# Designing a minibinder against a DUF4333 protein

An exposed β-strand poses two chemical problems at once. Its backbone needs precisely aligned hydrogen-bond partners, while the side chains around it, a mix of oily and charged groups, need a complementary surface. The DUF4333 domain-containing protein of Leucobacter chromiiresistens offered such a site to a 91-residue minibinder. All the structures and binding outcomes here were predicted by computer rather than measured.

Target sequence: MVGCSNSGPTEIKPADLETKVAALLKTEWKPEVTCPDAIKVEEGASTACSFVRNDGEAKDVKFPLDVVIVSVGDDGEPRFDVEIGYPDQG

Starting binder: NNLKNISKFNIIILRIFIKILIKAFLGGLEAELKLPGLQIEAKKGKLTISHKGRTITIPKSEVSEETLLKKILRLIKNSKKFEFSLRIKQQ

Here is the predicted structure of the unmutated complex.
Amino acid sequence: MVGCSNSGPTEIKPADLETKVAALLKTEWKPEVTCPDAIKVEEGASTACSFVRNDGEAKDVKFPLDVVIVSVGDDGEPRFDVEIGYPDQG
Amino acid sequence: NNLKNISKFNIIILRIFIKILIKAFLGGLEAELKLPGLQIEAKKGKLTISHKGRTITIPKSEVSEETLLKKILRLIKNSKKFEFSLRIKQQ
């Protein structure tokens, strides 16, 4: 970027993405979100994440969770959609 | 109890999806829970169930995990497939 300070990062690192996704779910049972890869802060970028429930029934069941950047605000803040799928079954 | 056609595992998974849907709805987000032959959508401050071409709005007083679970289970009691997906849109 030339000519000004970035108003936000060019990518969201895995740990930061995990935090953002967990905040969106806002559940009492403290989901553990895992995002192995960073995601670029650009419209249309996507990455495959997952979550598990850390307590109660379905503990250790892994839910696929896809993240897609749908827009980036003027302040550099990304907006994203999440799609949670049925647990993977062998 | 006539729900033994639906595994306990699938009921647990459905409860999890319903909890997330309710939190999204109460938080003012758009969300959609898809099930075989049935769709529940949170949009524009309304929660609706669509089944077999009929759509009803869920009164806010009936938005709870147990009430939604009972409504869903009655509508899908004979389904052989239980595949769910839940989409949440960040405003």

The binder's first helix lay across the target's Trp29 and Phe63, while its fifth strand and flanking loops paired with the target's backbone from Phe80 to Tyr86. Each design was made from the running best and compared with it.

## Ile12Leu and Ile88Asn

In the binder's helix, Ile12 rested on the target's Glu57 and Ala58. In its strand, Ile88 packed against the target's Leu24 and shared backbone hydrogen bonds with Val82.

Replacing both was expected to reduce affinity. Leu12 kept the same partners, but Asn88 traded packing for a hydrogen bond to the target's Leu24 backbone, and the binder's Phe84 lost its backbone bond to the target's Tyr86. An amide may be poor cover for a leucine, though neither replacement was tested alone.

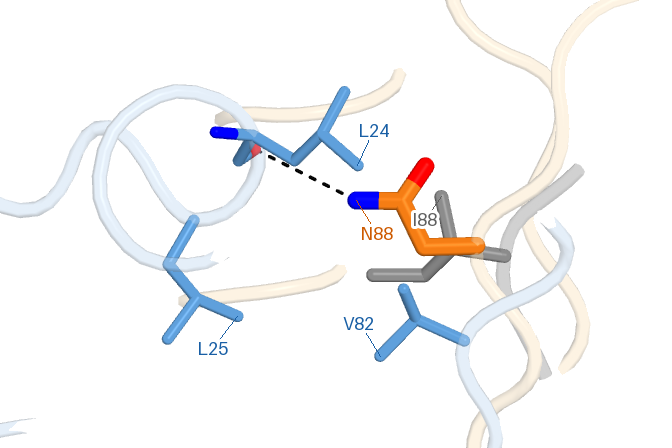
Ile88Asn near Leu24, Leu25 and Val82, with the old side chain gray, the new one orange and target residues blue. In every panel, a dashed line is a polar contact in that particular model; the text counts only contacts that most of the models share.

## Ile16Met and Gln90Arg

The helix's Ile16 touched the target's Trp29 and Phe63. Gln90, just past the strand, packed on the target's Phe80 and hydrogen-bonded to its backbone through both main chain and side chain.

This design was predicted to bind worse. Met16 additionally reached the target's Phe51, but Arg90 kept only the main-chain bond. Losing glutamine's side-chain grip may have been the cost.

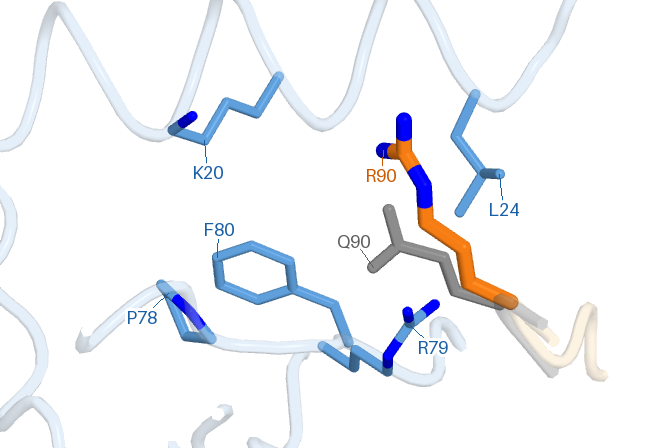
Gln90Arg beside the target's Leu24, Arg79 and Phe80.

## Phe9Arg

Early in the helix, Phe9 packed on the target's Val61 and Pro87. Arginine was predicted to be harmless here. It only grazed the target's Val61, Tyr86 and Asp88, suggesting that the ring had contributed little. The running best stood.

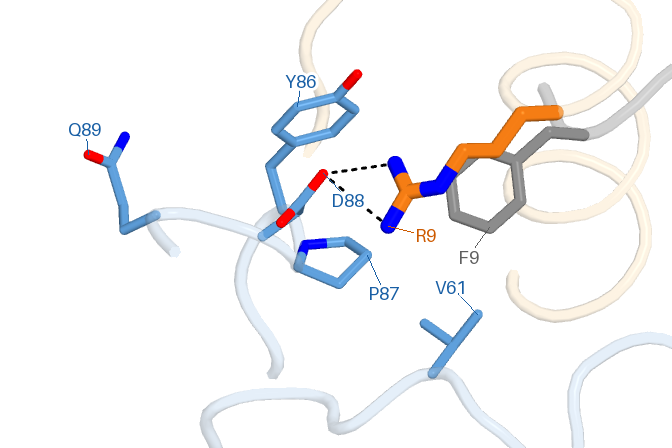
Phe9Arg near the target's Val61, Tyr86, Pro87 and Asp88.

## Ile13Asn and Ser85Phe

The helix's Ile13 nestled against the target's Phe63, Tyr86 and Pro87, while the strand's Ser85 brushed the target's Glu83 and Ile84.

Together, the replacements were predicted to be harmful. Phe85 packed on Glu83, and Asn13 lost Tyr86. Burying a polar amide among rings is a plausible penalty, though Phe85 may share the blame.

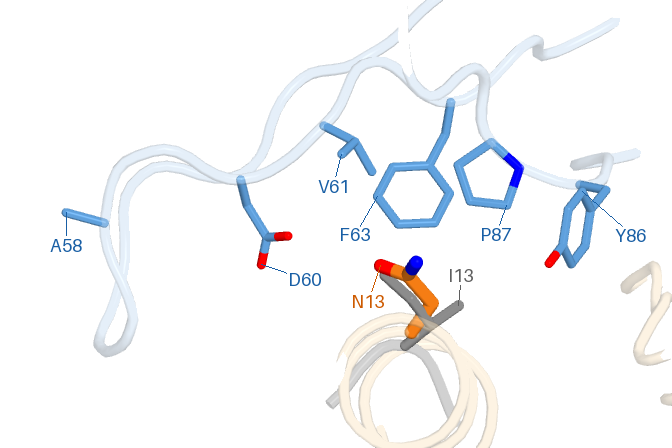
Ile13Asn among the target's Phe63, Tyr86 and Pro87.

## Arg87Lys

The strand's Arg87 made only glancing contact with the target's Asp81, Val82 and Glu83. With lysine, expected affinity was about the same, and the replacement was not kept. Lys87 formed a salt bridge with Asp81, but such pairs often gain little when water competes for both charges.

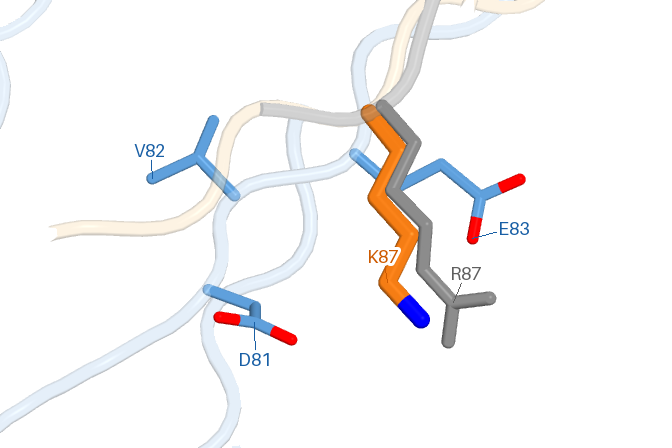
Arg87Lys opposite the target's Asp81, Val82 and Glu83.

## Arg87Lys and Gln90Glu

The same loosely placed Arg87 was replaced along with Gln90, which gripped the target's Phe80.

The pair was predicted to be harmless, leaving the running best in place. Lys87 formed no salt bridge this time, while Glu90 preserved all of glutamine's contacts. Both side chains carry an oxygen that can accept a backbone hydrogen bond, which probably explains the tolerance.

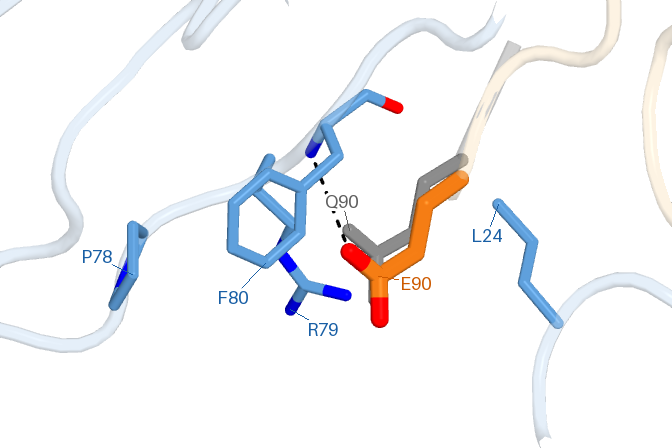
Gln90Glu beside the target's Leu24, Arg79 and Phe80.

## Phe9Arg, Asn10Asp and Phe17Met

Along the helix, Phe9 touched the target's Val61 and Pro87, Asn10 hydrogen-bonded to its Tyr86, and Phe17 covered its Phe63, Ile84 and Gly85.

This combination was expected to enhance affinity and became the running best. Arg9 hardly touched the target, Asp10 both bonded to and packed on Tyr86, and Met17 retained Phe63 and Ile84. The binder's Phe82 also settled onto Tyr86. Since Phe9Arg alone had been neutral, a stronger acceptor at 10 or a more flexible chain at 17 may have helped, but their effects could not be separated.

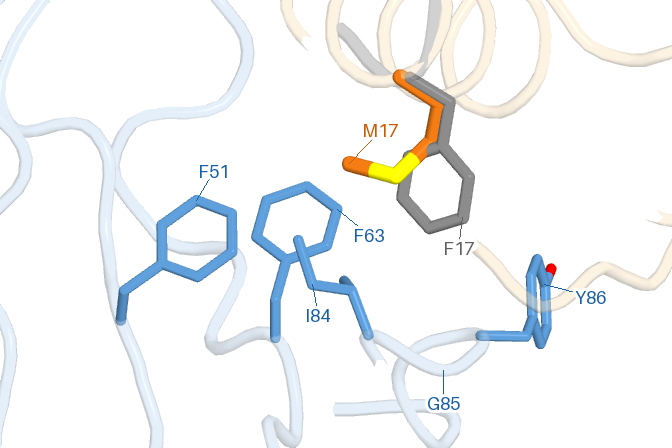
Phe17Met against the target's Phe63, Ile84 and Gly85.

## Arg9Phe, Ile16Val and Phe84His

The binder's Arg9 skimmed the target's Val61, and Ile16 sat on its Trp29 and Phe63. The binder's Phe84, in the loop before the strand, packed on the target's Phe63, Gly85, Tyr86 and Pro87 and bonded to the Tyr86 backbone.

The resulting design was predicted to bind worse. Phe9 regained packing and Val16 kept its partners, but His84 retained only packing on Tyr86. The more polar ring or the smaller valine may have weakened the hydrophobic contact.

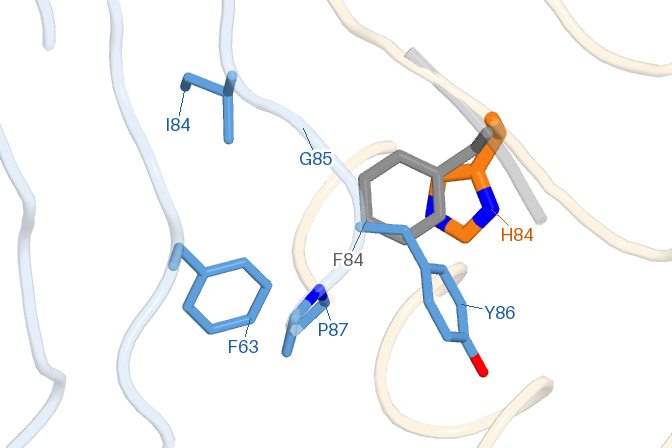
Phe84His near the target's Phe63, Gly85, Tyr86 and Pro87.

## Lys23Arg and Arg87Lys

In the running best, the helix's Lys23 lightly touched the target's Leu25, Lys26 and Glu28, and Arg87 formed a salt bridge with the target's Asp81.

Predicted binding barely moved, so neither replacement was kept. Arg23 bonded to the target's Lys26 backbone, packed on Thr27 and paired with Glu28, while Lys87 maintained its bridge. The added contacts were perhaps too exposed to matter.

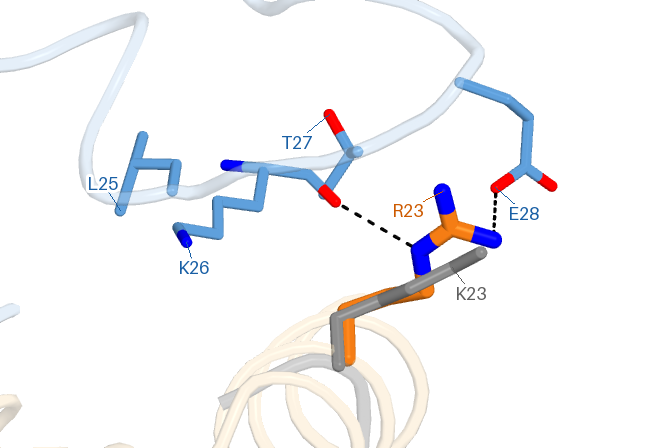
Lys23Arg alongside the target's Lys26, Thr27 and Glu28.

## Lys19Arg

The helix's Lys19 sat close to another positive charge, the target's Arg53. Arginine was predicted to be harmless but no improvement, and was not adopted. It reached the target's Glu28 for a salt bridge, yet the likely repulsion from Arg53 remained.

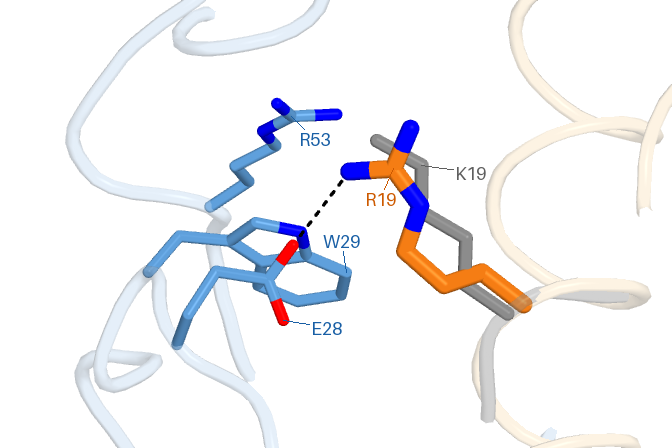
Lys19Arg near the target's Glu28, Trp29 and Arg53.

## Ser85Thr

The strand's Ser85 now packed on the target's Glu83. Threonine left expected affinity essentially unchanged, and serine stayed. Thr85 touched the same residue, so its extra methyl group apparently added little.

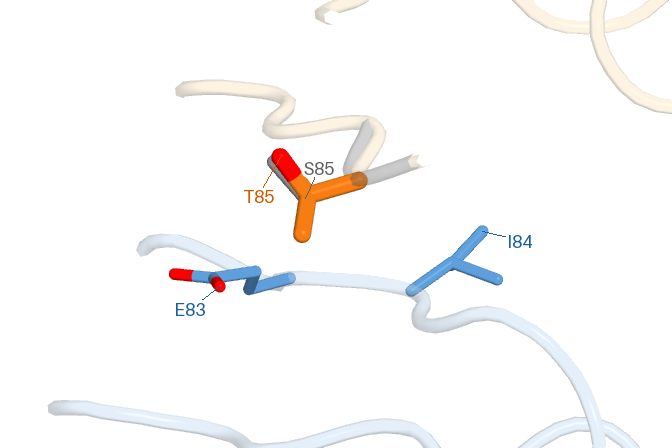
Ser85Thr beside the target's Glu83 and Ile84.

## Lys19Glu

The binder's Lys19 still faced the target's Arg53. Reversing its charge was predicted to be helpful, and this design became the running best.

Glu19 packed on and hydrogen-bonded to the target's Trp29, whose indole NH is a natural partner for a carboxylate. The like-charge pairing also disappeared. Both effects probably contributed, which fits the lack of gain with arginine.

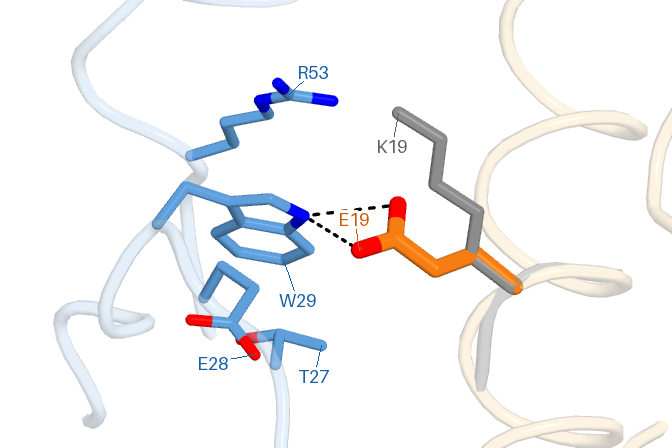
Lys19Glu near the target's Glu28, Trp29 and Arg53.

## Met17Leu, Glu83Leu and Leu86Phe

The binder's Met17 packed on the target's Phe63 and Ile84, and its loop residue Glu83 grazed the target's Tyr86. The strand's Leu86 met the target's Ile84 through both side chain and backbone.

These replacements were expected to reduce affinity. Leu17 scarcely reached its partners, Leu83 made no lasting contact, and Phe86 kept leucine's interactions. Looser packing at 17 is one possible cause, and crowding by the new ring is another.

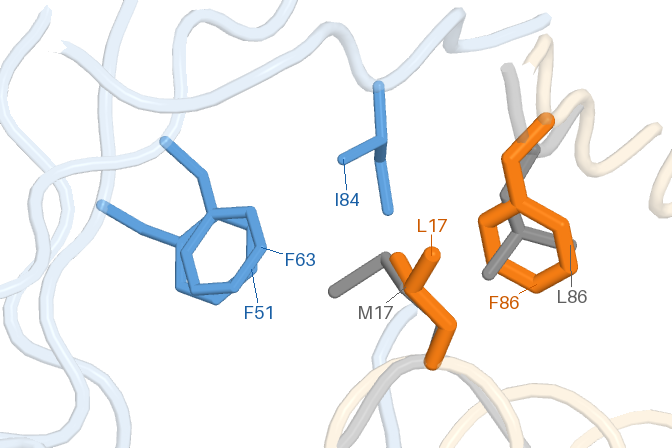
Leu86Phe and Met17Leu around the target's Phe51, Phe63 and Ile84.

## Gln90Ile

The binder's Gln90 packed on the target's Leu24 and Phe80 and hydrogen-bonded to the Phe80 backbone.

Isoleucine was predicted to be harmful. It preserved the packing and main-chain bond but could not make the side-chain bond, and the binder's Lys23 lost its bridge to the target's Glu28. Taken with the arginine and glutamate designs, this pointed to a need for a hydrogen-bond acceptor at 90.

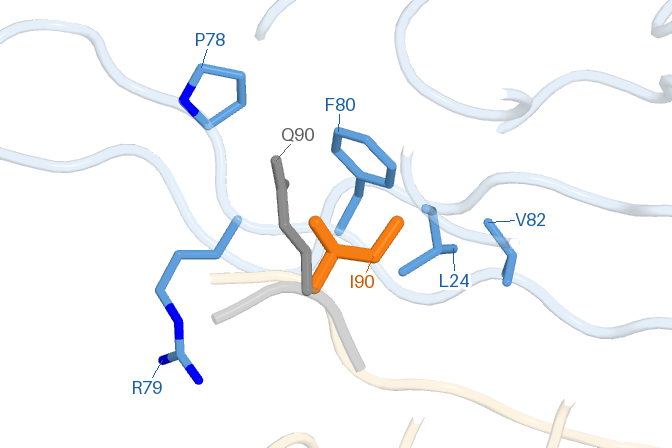
Gln90Ile beside the target's Leu24, Phe80 and Val82.

## Leu86Asn

In the binder's strand, Leu86 packed on the target's Ile84 and paired with its backbone.

With asparagine, the binder was predicted to bind worse. Asn86 held no steady contact, the binder shifted on the target, and its Phe82 and Phe84 lost packing. Leucine's hydrophobic side chain probably helped hold the strand in position.

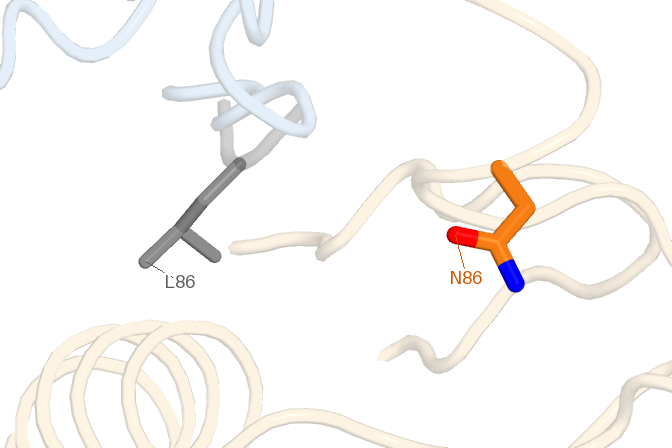
Leu86Asn with the old binder overlaid on the new pose, and no target residue near enough to draw.

## Phe84Met

The binder's Phe84 lay on the target's Gly85, Tyr86 and Pro87, with a backbone bond to Tyr86.

Methionine was predicted to be harmless, though it did not displace the running best. It kept both the bond and the packing on Tyr86, suggesting that a nonpolar chain could serve without being aromatic.

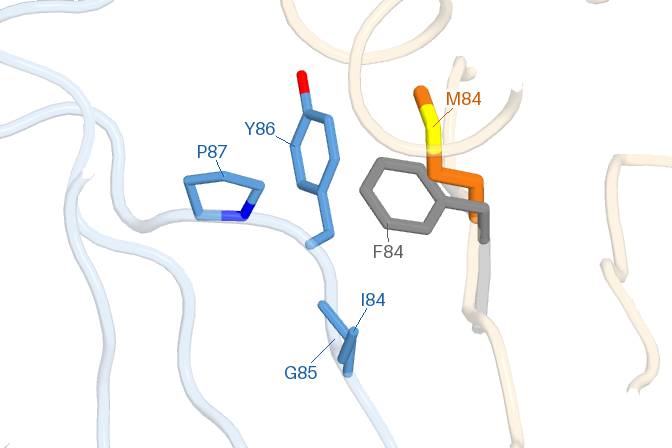
Phe84Met against the target's Gly85, Tyr86 and Pro87.

## Ile16Leu and Ser79Glu

The helix's Ile16 packed on the target's Trp29 and Phe63, while Ser79, in a binder loop, had no consistent contact.

The pair was expected to enhance affinity and became the running best. Leu16 kept the same partners and Glu79 stayed clear of the target, though the binder's Leu29 gained packing on the target's Leu24. These contacts offered no clear explanation. Leucine suits helices better than isoleucine, but its effect was not isolated.

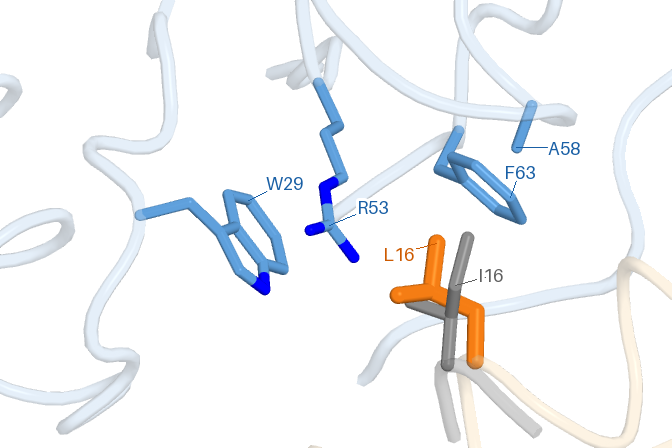
Ile16Leu between the target's Trp29 and Phe63.

## The resulting binder

The best design overall carried Phe9Arg, Asn10Asp, Ile16Leu, Phe17Met, Lys19Glu and Ser79Glu. It was predicted to bind far better than the start, with a confidently modelled interface in which Glu19 also formed a salt bridge with the target's Arg53.

Final binder: NNLKNISKRDIIILRLMIEILIKAFLGGLEAELKLPGLQIEAKKGKLTISHKGRTITIPKSEVSEETLLKKILRLIKNEKKFEFSLRIKQQ

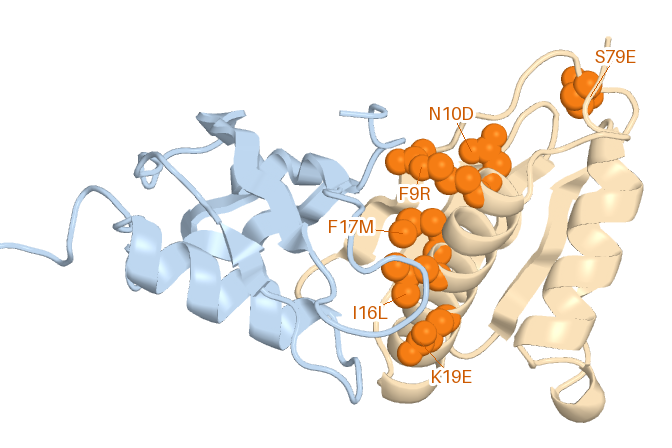
The final complex, with the target pale blue, the binder pale orange and side chains that differ from the start as orange spheres.

## What this target wants

The predictions favored a hydrophobic helix face over the target's Trp29, Phe63 and Ile84, supplied by the binder's Ile13, Leu16, Met17 and Ile20. Polar partners bordered it: aspartate at binder position 10 for the target's Tyr86 and, with firmer evidence, glutamate at 19 for its Trp29 and Arg53.

Along the strand, they favored intact backbone pairing supported by nonpolar side chains, with phenylalanine or methionine at binder position 84, leucine at 86 and isoleucine at 88. Position 90 called for glutamine or glutamate to bond to the target's Phe80 backbone.

The changes to avoid were a positive charge at 19, loss of the acceptor at 90, and asparagine at 86. Polar residues at 13, 84 and 88 also looked unfavorable, though they were tried only in combinations. Extra salt bridges from binder positions 23 and 87 brought no predicted gain.